The target was the transcription antitermination protein NusB from Ignavibacteriota.

Target sequence: MITIGRQKSKRRIIREKVLQVLYAYYFKSEGIDHLFNTVFEDVKKGPDRDFGRSLVDKVIINWKRYDLDLETNVQNWVIERIAILDLIIIKMGMAEINEFPEIPPKVTINECIEIAKEFSTDESGKFVNGILDRYHGDLRKSDKLNKSGLGKIDKPAKGSHG

Starting minibinder sequence: MSEEEEKKLARVLAKFFEVMGLTPSDGEDAIEEVISALKKSPKEAEVLEYYFEEILDSYGDESEEARELLEELLEMVREAKQ

The predicted pose of the binder on its target:
């Protein structure tokens, strides 16, 4: 069966707006509330806007924690060469895996890969995949993966990552 | 959502979670969470629709059975929103 091409999902669009907020925040030092409200002006109050706000906040609050997590899994000279856009996408992925119990990690990883391919490069997509896939595996092995509901879809990927 | 619709949804979810390799205990917990969210409000049903769409996008090419179950679940969630 041939699947008809899908329009970009609502949550993909929200994640892309989150990337825009975080990118602007990184470079412009404007207040996060103002940046969020500007980028999300066309998103009605509701679950989508709440998702976007929570993801922005979780990335910012945990920015240094995710720096440390990245340093544990990647050598410093590689970290210093990560494009800022790719770095933000990686931290969005880390935040979703850690802080959003209802989202399966593979969904997060695939979303981050597609966003990296669209906003950066195909090579960025592969790099983001390698980082987040390893990160997800490490959290699973150390029993730090706190998922619920649909987010528990995770375990059937035997051999896909190790 | 009627009791019969809820039971049908639970059966389809159980089959889906089995296909996805969840333990019976994790599957039962996940079913309860999905059904509870769907019954809570139209906004929660909208969020569930988004989750199933994302899962379909990520897992739909890995198994025709998983894809068919996900498409059925999406239809059921969309109907329950009405």
């Amino acid at each position: 069966m041939i699947t008809i091409g899908r329009q970009k999902s609502k949550r993909r669009i929200i994640r892309e707006k989150v990337l825009q907020v975080l990118y602007a925040y990184y470079f412009k030092s404007e207040g996060i509330d103002h940046l969020f409200n500007t980028v999300f002006e066309d998103v009605k109050k509701g679950p989508d806007r709440d998702f976007g706000r929570s993801l922005v906040d979780k990335v910012i609050i945990n920015w240094k924690r995710y720096d440390l997590d990245l340093e544990t899994n990647v050598q410093n000279w590689v970290i210093e060469r990560i494009a800022i856009l790719d770095l933000i996408i990686i931290k969005m992925g880390m935040a979703e895996i850690n802080e959003f119990p209802e989202i399966p990690p593979k969904v997060t990883i695939n979303e981050c890969i597609e966003i990296a391919k669209e906003f950066s490069t195909d090579e960025s997509g592969k790099f983001v995949n390698g980082i987040l896939d390893r990160y997800h595996g490490d959290l699973r092995k150390s029993d730090k993966l706190n998922k619920s509901g649909l987010g528990k879809i995770d375990k059937p990927a035997k051999g896909s990552h190790g | 959502m009627s009791e019969e619709e809820e039971k049908k949804l639970a059966r389809v979810l159980a089959k889906f979670f089995e296909v996805m390799g969840l333990t019976p205990s994790d599957g039962e917990d996940a079913i309860e969470e999905v059904i509870s969210a769907l019954k809570k409000s139209p906004k929660e049903a909208e969020v569930l629709e988004y989750y199933f769409e994302e899962i379909l996008d990520s897992y739909g090419d890995e198994s025709e059975e998983a894809r068919e179950l996900l498409e059925e679940l999406l239809e059921m969630v969309r109907e329950a929103k009405q």

All structures and binding outcomes described here were computed rather than measured.

## Mutant 1: E46Q

With E46Q, predicted affinity toward the target was neither gained nor lost. In the starting design, E46 on binder helix 3 had no consistent partner. The glutamine rested against target P47, and binder E54 gained a salt bridge to target R11, but these additions apparently counted for little. The starting design remained the parent, the best design so far.

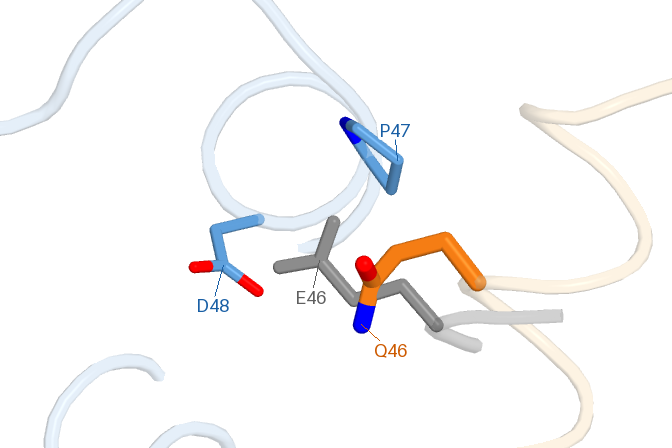
E46Q near target P47 and D48, with the old side chain in gray, the new one in orange and target residues in blue. Dashes in these pictures mark polar contacts in a single prediction; only those that persist from model to model count as bonds in the text.

## Mutant 2: M20W

The M20W substitution seemed to hurt predicted binding. On binder helix 1, methionine had lain against target I153, whereas tryptophan also reached P156 and A157. However, binder L22, D26 and Y51 lost their packing against target I153, K152 and L150, respectively, suggesting that the bulky ring disturbed the surrounding fit.

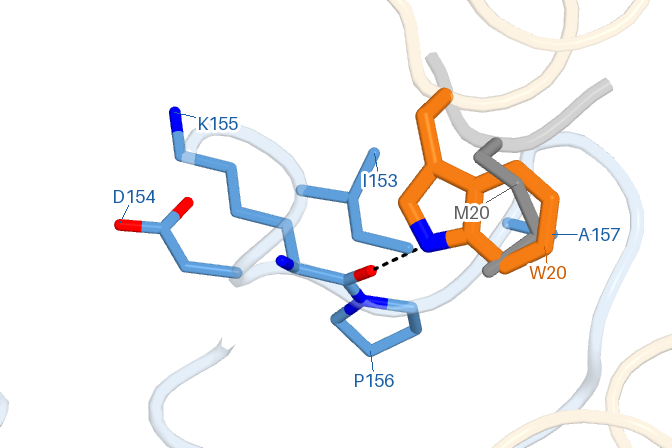
M20W beside the target stretch from I153 to A157.

## Mutant 3: E54D/D57N

In terms of modelled binding, E54D/D57N was improved, and it became the parent. Both original helix 3 residues had placed a negative charge near target E111. The shorter D54 kept the salt bridge to target R15 and the packing against R11 and V107, while neutral N57 gave up a salt bridge to target R12. Reduced repulsion from E111 may have outweighed that loss, although neither substitution was tested alone.

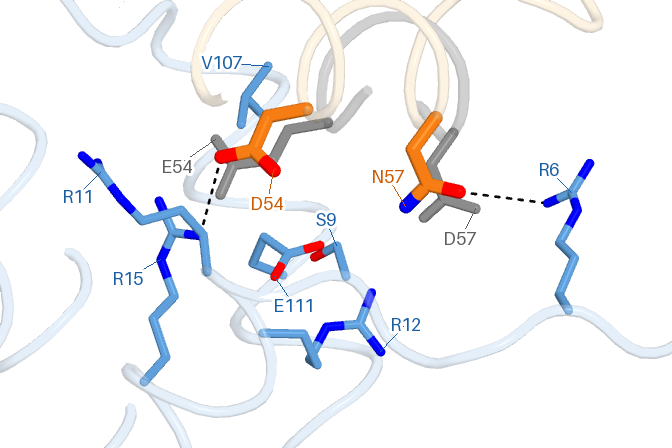
E54D/D57N with target residues including R11, R12, R15, V107 and E111.

## Mutant 4: F16I/E62P

The F16I/E62P mutant was predicted to be strongly affinity-reducing. In the parent, F16 on helix 1 had contacted target I153, and E62 on helix 3 had paired with target K106. The mutant could not be placed reliably on the target, so its contacts offered no explanation. Proline may have disrupted the helix, or isoleucine may have replaced the aromatic ring poorly.

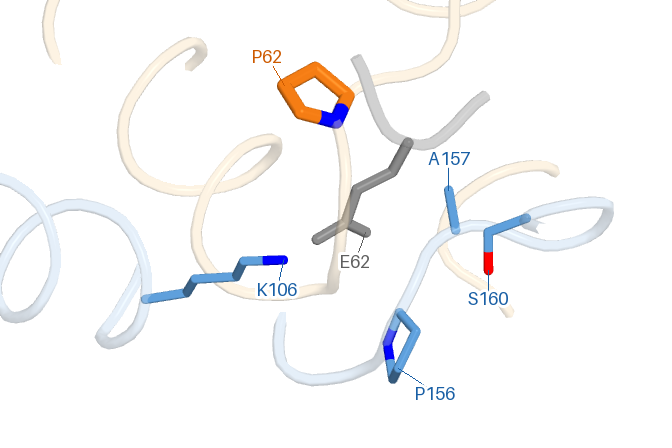
E62P overlaid on the parent's pose, near target K106, P156 and A157.

## Mutant 5: Y50D

Judging by the prediction, Y50D seemed to hurt binding. The tyrosine on binder helix 3 had lain across target K10, R11 and D48, hydrogen bonding to D48. Aspartate still touched R11 and formed a salt bridge with K10, but brought a negative charge close to D48. The new ion pair probably could not offset this repulsion and the missing ring.

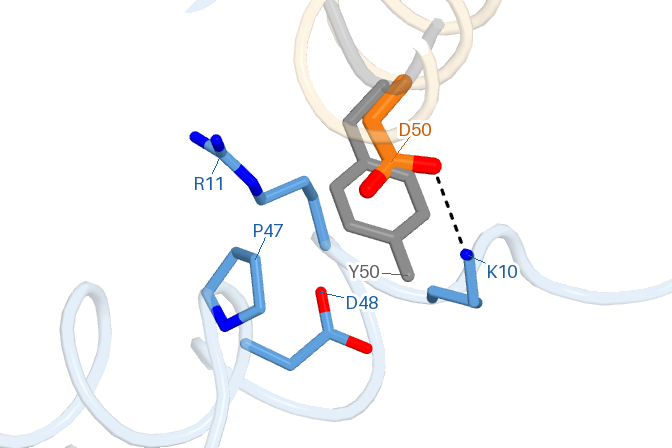
Y50D among target K10, R11, P47 and D48.

## Mutant 6: Y59V

As a result of Y59V, a great deal of predicted affinity was lost. The tyrosine on binder helix 3 had spanned target K106 and I153, whereas valine only grazed K106. Binder D26 also lost its salt bridge to target K152. Valine was probably too short to fill the space the ring had occupied.

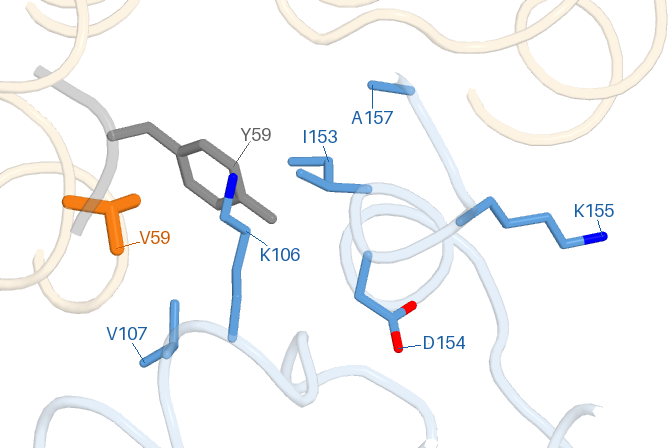
Y59V with target residues including K106, I153 and K155.

## Mutant 7: F17V/Y59M

The F17V/Y59M pair appeared to weaken computed binding. Binder F17 on helix 1 had contacted target L150, and binder Y59 had contacted target K106 and I153. Neither replacement held a consistent contact. This suggested that hydrophobicity alone could not stand in for aromatic size and shape, although the two effects could not be separated.

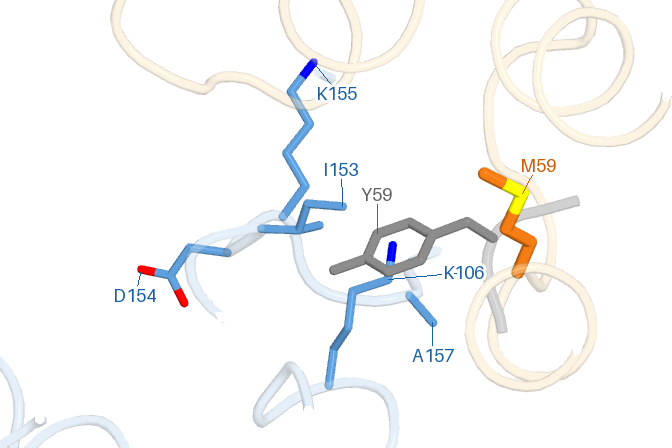
Y59M near target K106 and the loop residues I153, D154, K155 and A157.

## Mutant 8: L48P/F52M

Modelled binding was impaired in L48P/F52M. Both helix 3 positions kept their relationship to target L150, with residue 48 brushing it and residue 52 packed against it. Elsewhere, binder D26 parted from target K152, and binder K43 from target P47. Proline lacks the backbone NH needed for helical hydrogen bonding and may have distorted the helix, but F52M could also have contributed.

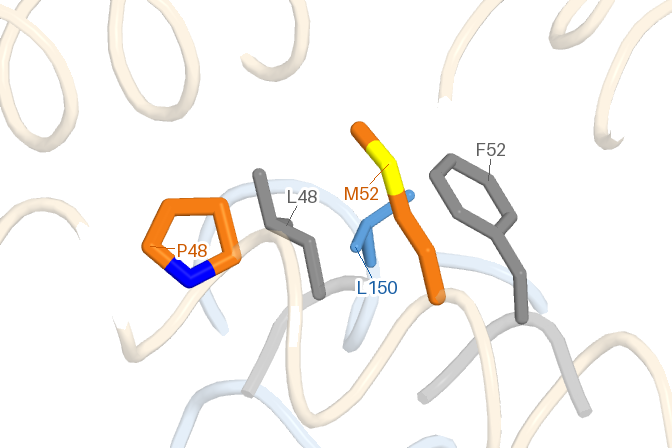
L48P/F52M beside target L150.

## Mutant 9: E46M/F52Y

The prediction classed E46M/F52Y as affinity-neutral, and the parent was retained. Binder E46 had by now been touching target P47, close to the like charge of D48, and methionine gave up both interactions. Tyrosine at binder position 52 met target L150 as phenylalanine had. The binder shifted on the target, with gains and losses that may have cancelled.

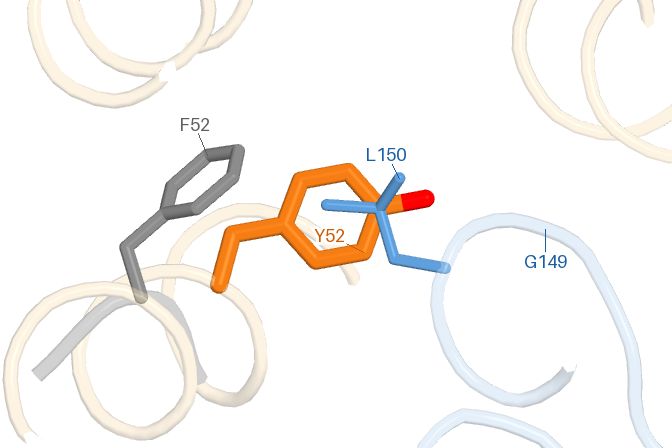
F52Y next to target G149 and L150.

## Mutant 10: K43D

K43D seemed to help binding in the prediction and was carried forward alongside E54D/D57N. Lysine at this helix 3 position had touched target P47 and formed a salt bridge with target D50. Aspartate kept only the P47 contact, so the contacts did not explain the improvement.

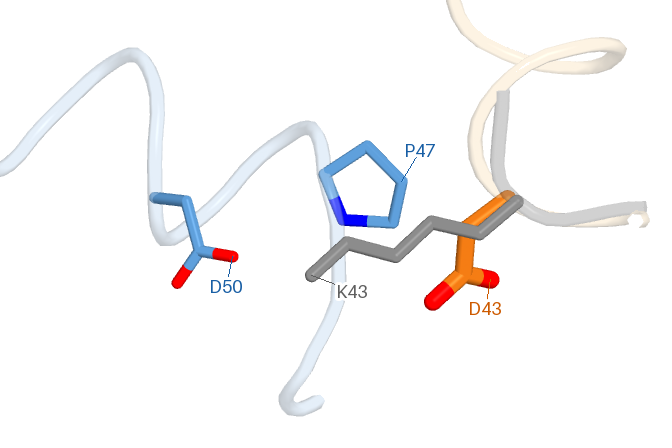
K43D with target P47 and D50.

## Mutant 11: S58L/E62Q

As a result of S58L/E62Q, predicted affinity was gained, and both helix 3 substitutions entered the parent. Serine had touched target V107, whereas leucine also reached K106, N110 and A157. At binder position 62, a salt bridge to target K106 gave way to packing against A157 and K158 and a hydrogen bond to the K158 backbone. Binder Y59 likewise exchanged target K106 for A157. Together, the substitutions probably helped helix 3 engage a target helix and the adjacent loop at once.

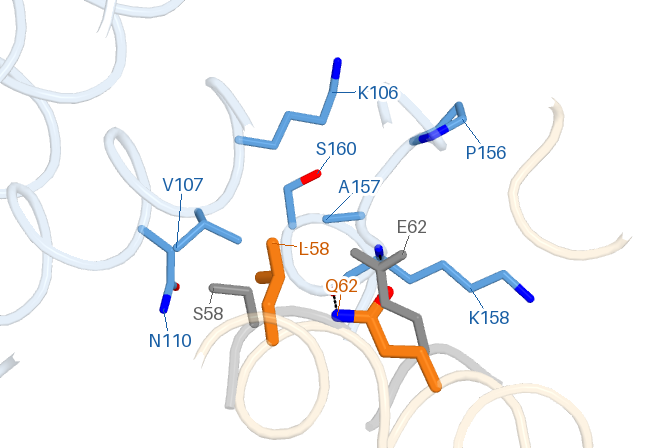
S58L/E62Q with target residues including K106, V107, N110, A157 and K158.

## Mutant 12: L58F

The L58F substitution seemed to hurt modelled binding. Phenylalanine retained leucine's contacts with target K106, N110 and A157 but lost V107. Binder Y59 and Q62 also lost their packing against target A157 and K158, respectively. The site apparently accommodated leucine better than a larger, flat ring.

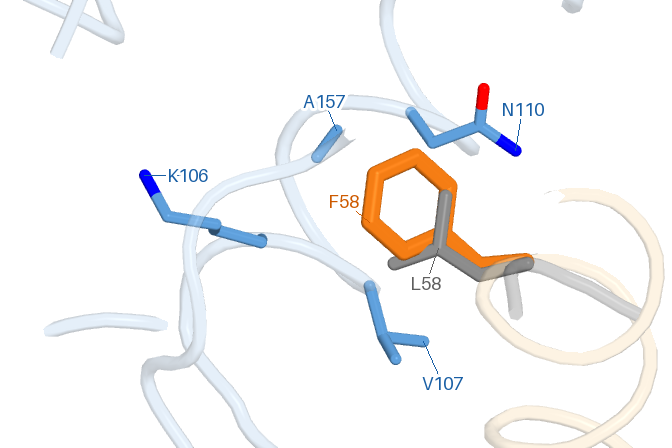
L58F among target K106, V107, N110 and A157.

## Mutant 13: V47N

Predicted binding was improved in V47N, which became the parent. Valine on binder helix 3 had rested against target P47, whereas asparagine hydrogen bonded to target R11. An amide oxygen is a good acceptor for arginine, which may explain the preference. Binder F17 and V34 also gained packing along the target loop from G149 to I153, although binder D26 lost its salt bridge to target K152.

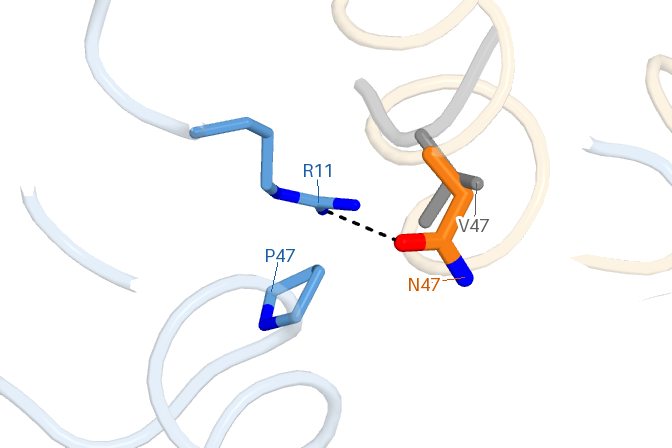
V47N with target R11 and P47.

## Mutant 14: V19H/Y59D

V19H/Y59D was computed to be strongly affinity-reducing. Binder V19 on helix 1 had only skimmed target K155, but binder Y59 had nestled against target I153, K155 and A157 and hydrogen bonded to the K155 backbone. Neither replacement maintained a contact, and the binder shifted. Given the result for Y59V, the missing tyrosine was the likelier cause, though V19H could not be excluded.

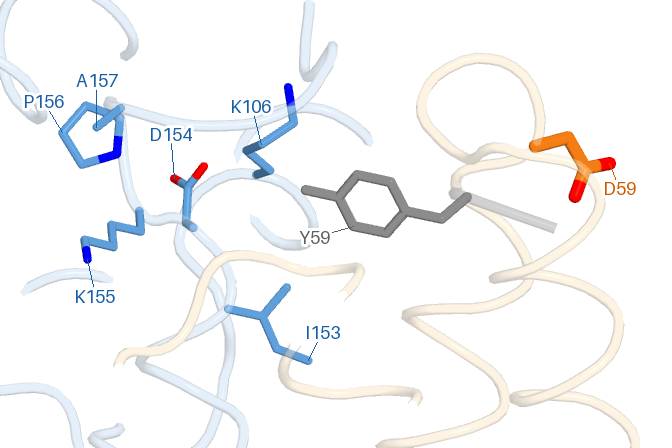
Y59D beside target K106 and the stretch from I153 to A157.

## Mutant 15: L48V

L48V seemed not to matter for predicted binding and was not kept. Leucine and valine at this helix 3 position both made only glancing contact with target L150, so shortening the side chain probably sacrificed little.

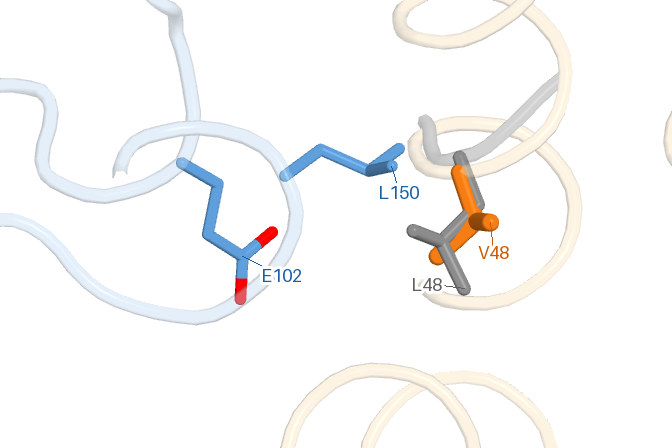
L48V near target E102 and L150.

## What the target favored

The best design carried K43D/V47N/E54D/D57N/S58L/E62Q and was predicted to bind far better than the starting design.

Final sequence: MSEEEEKKLARVLAKFFEVMGLTPSDGEDAIEEVISALKKSPDEAENLEYYFEDILNLYGDQSEEARELLEELLEMVREAKQ

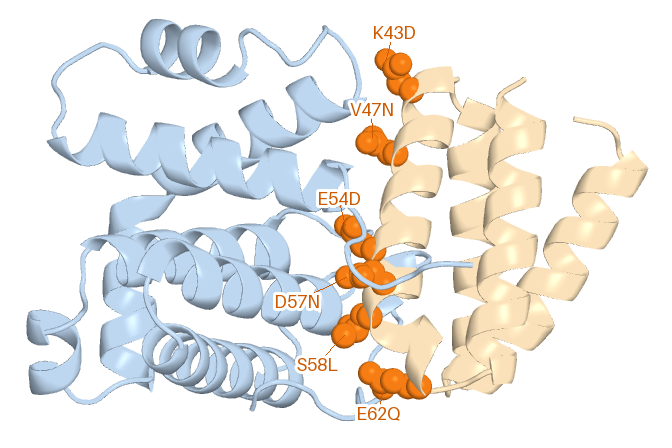
The final complex, with the target in pale blue, the binder in pale orange and the substituted side chains as orange spheres.

The predictions favored a largely hydrophobic surface around target L150 and I153, supplied by binder F16, F17, M20, L22, V34, F52 and I55. Tyrosine was preferred at binder positions 50 and 59, and every mutant lacking either fared worse. Leucine at 58, together with glutamine at 62, suited the region between target K106 and K158.

Near the target's charged residues, the predictions favored a hydrogen-bonding asparagine at binder position 47 and a short acid at 54 combined with a neutral amide at 57. Aspartate was also preferred at 43, for no evident structural reason. They disfavored oversized rings at binder positions 20 and 58 and aspartate at 50. Both mutants with a proline in helix 3 also lost predicted affinity, although each carried a second substitution. Preserving every salt bridge was unnecessary, since each accepted mutant gave one up.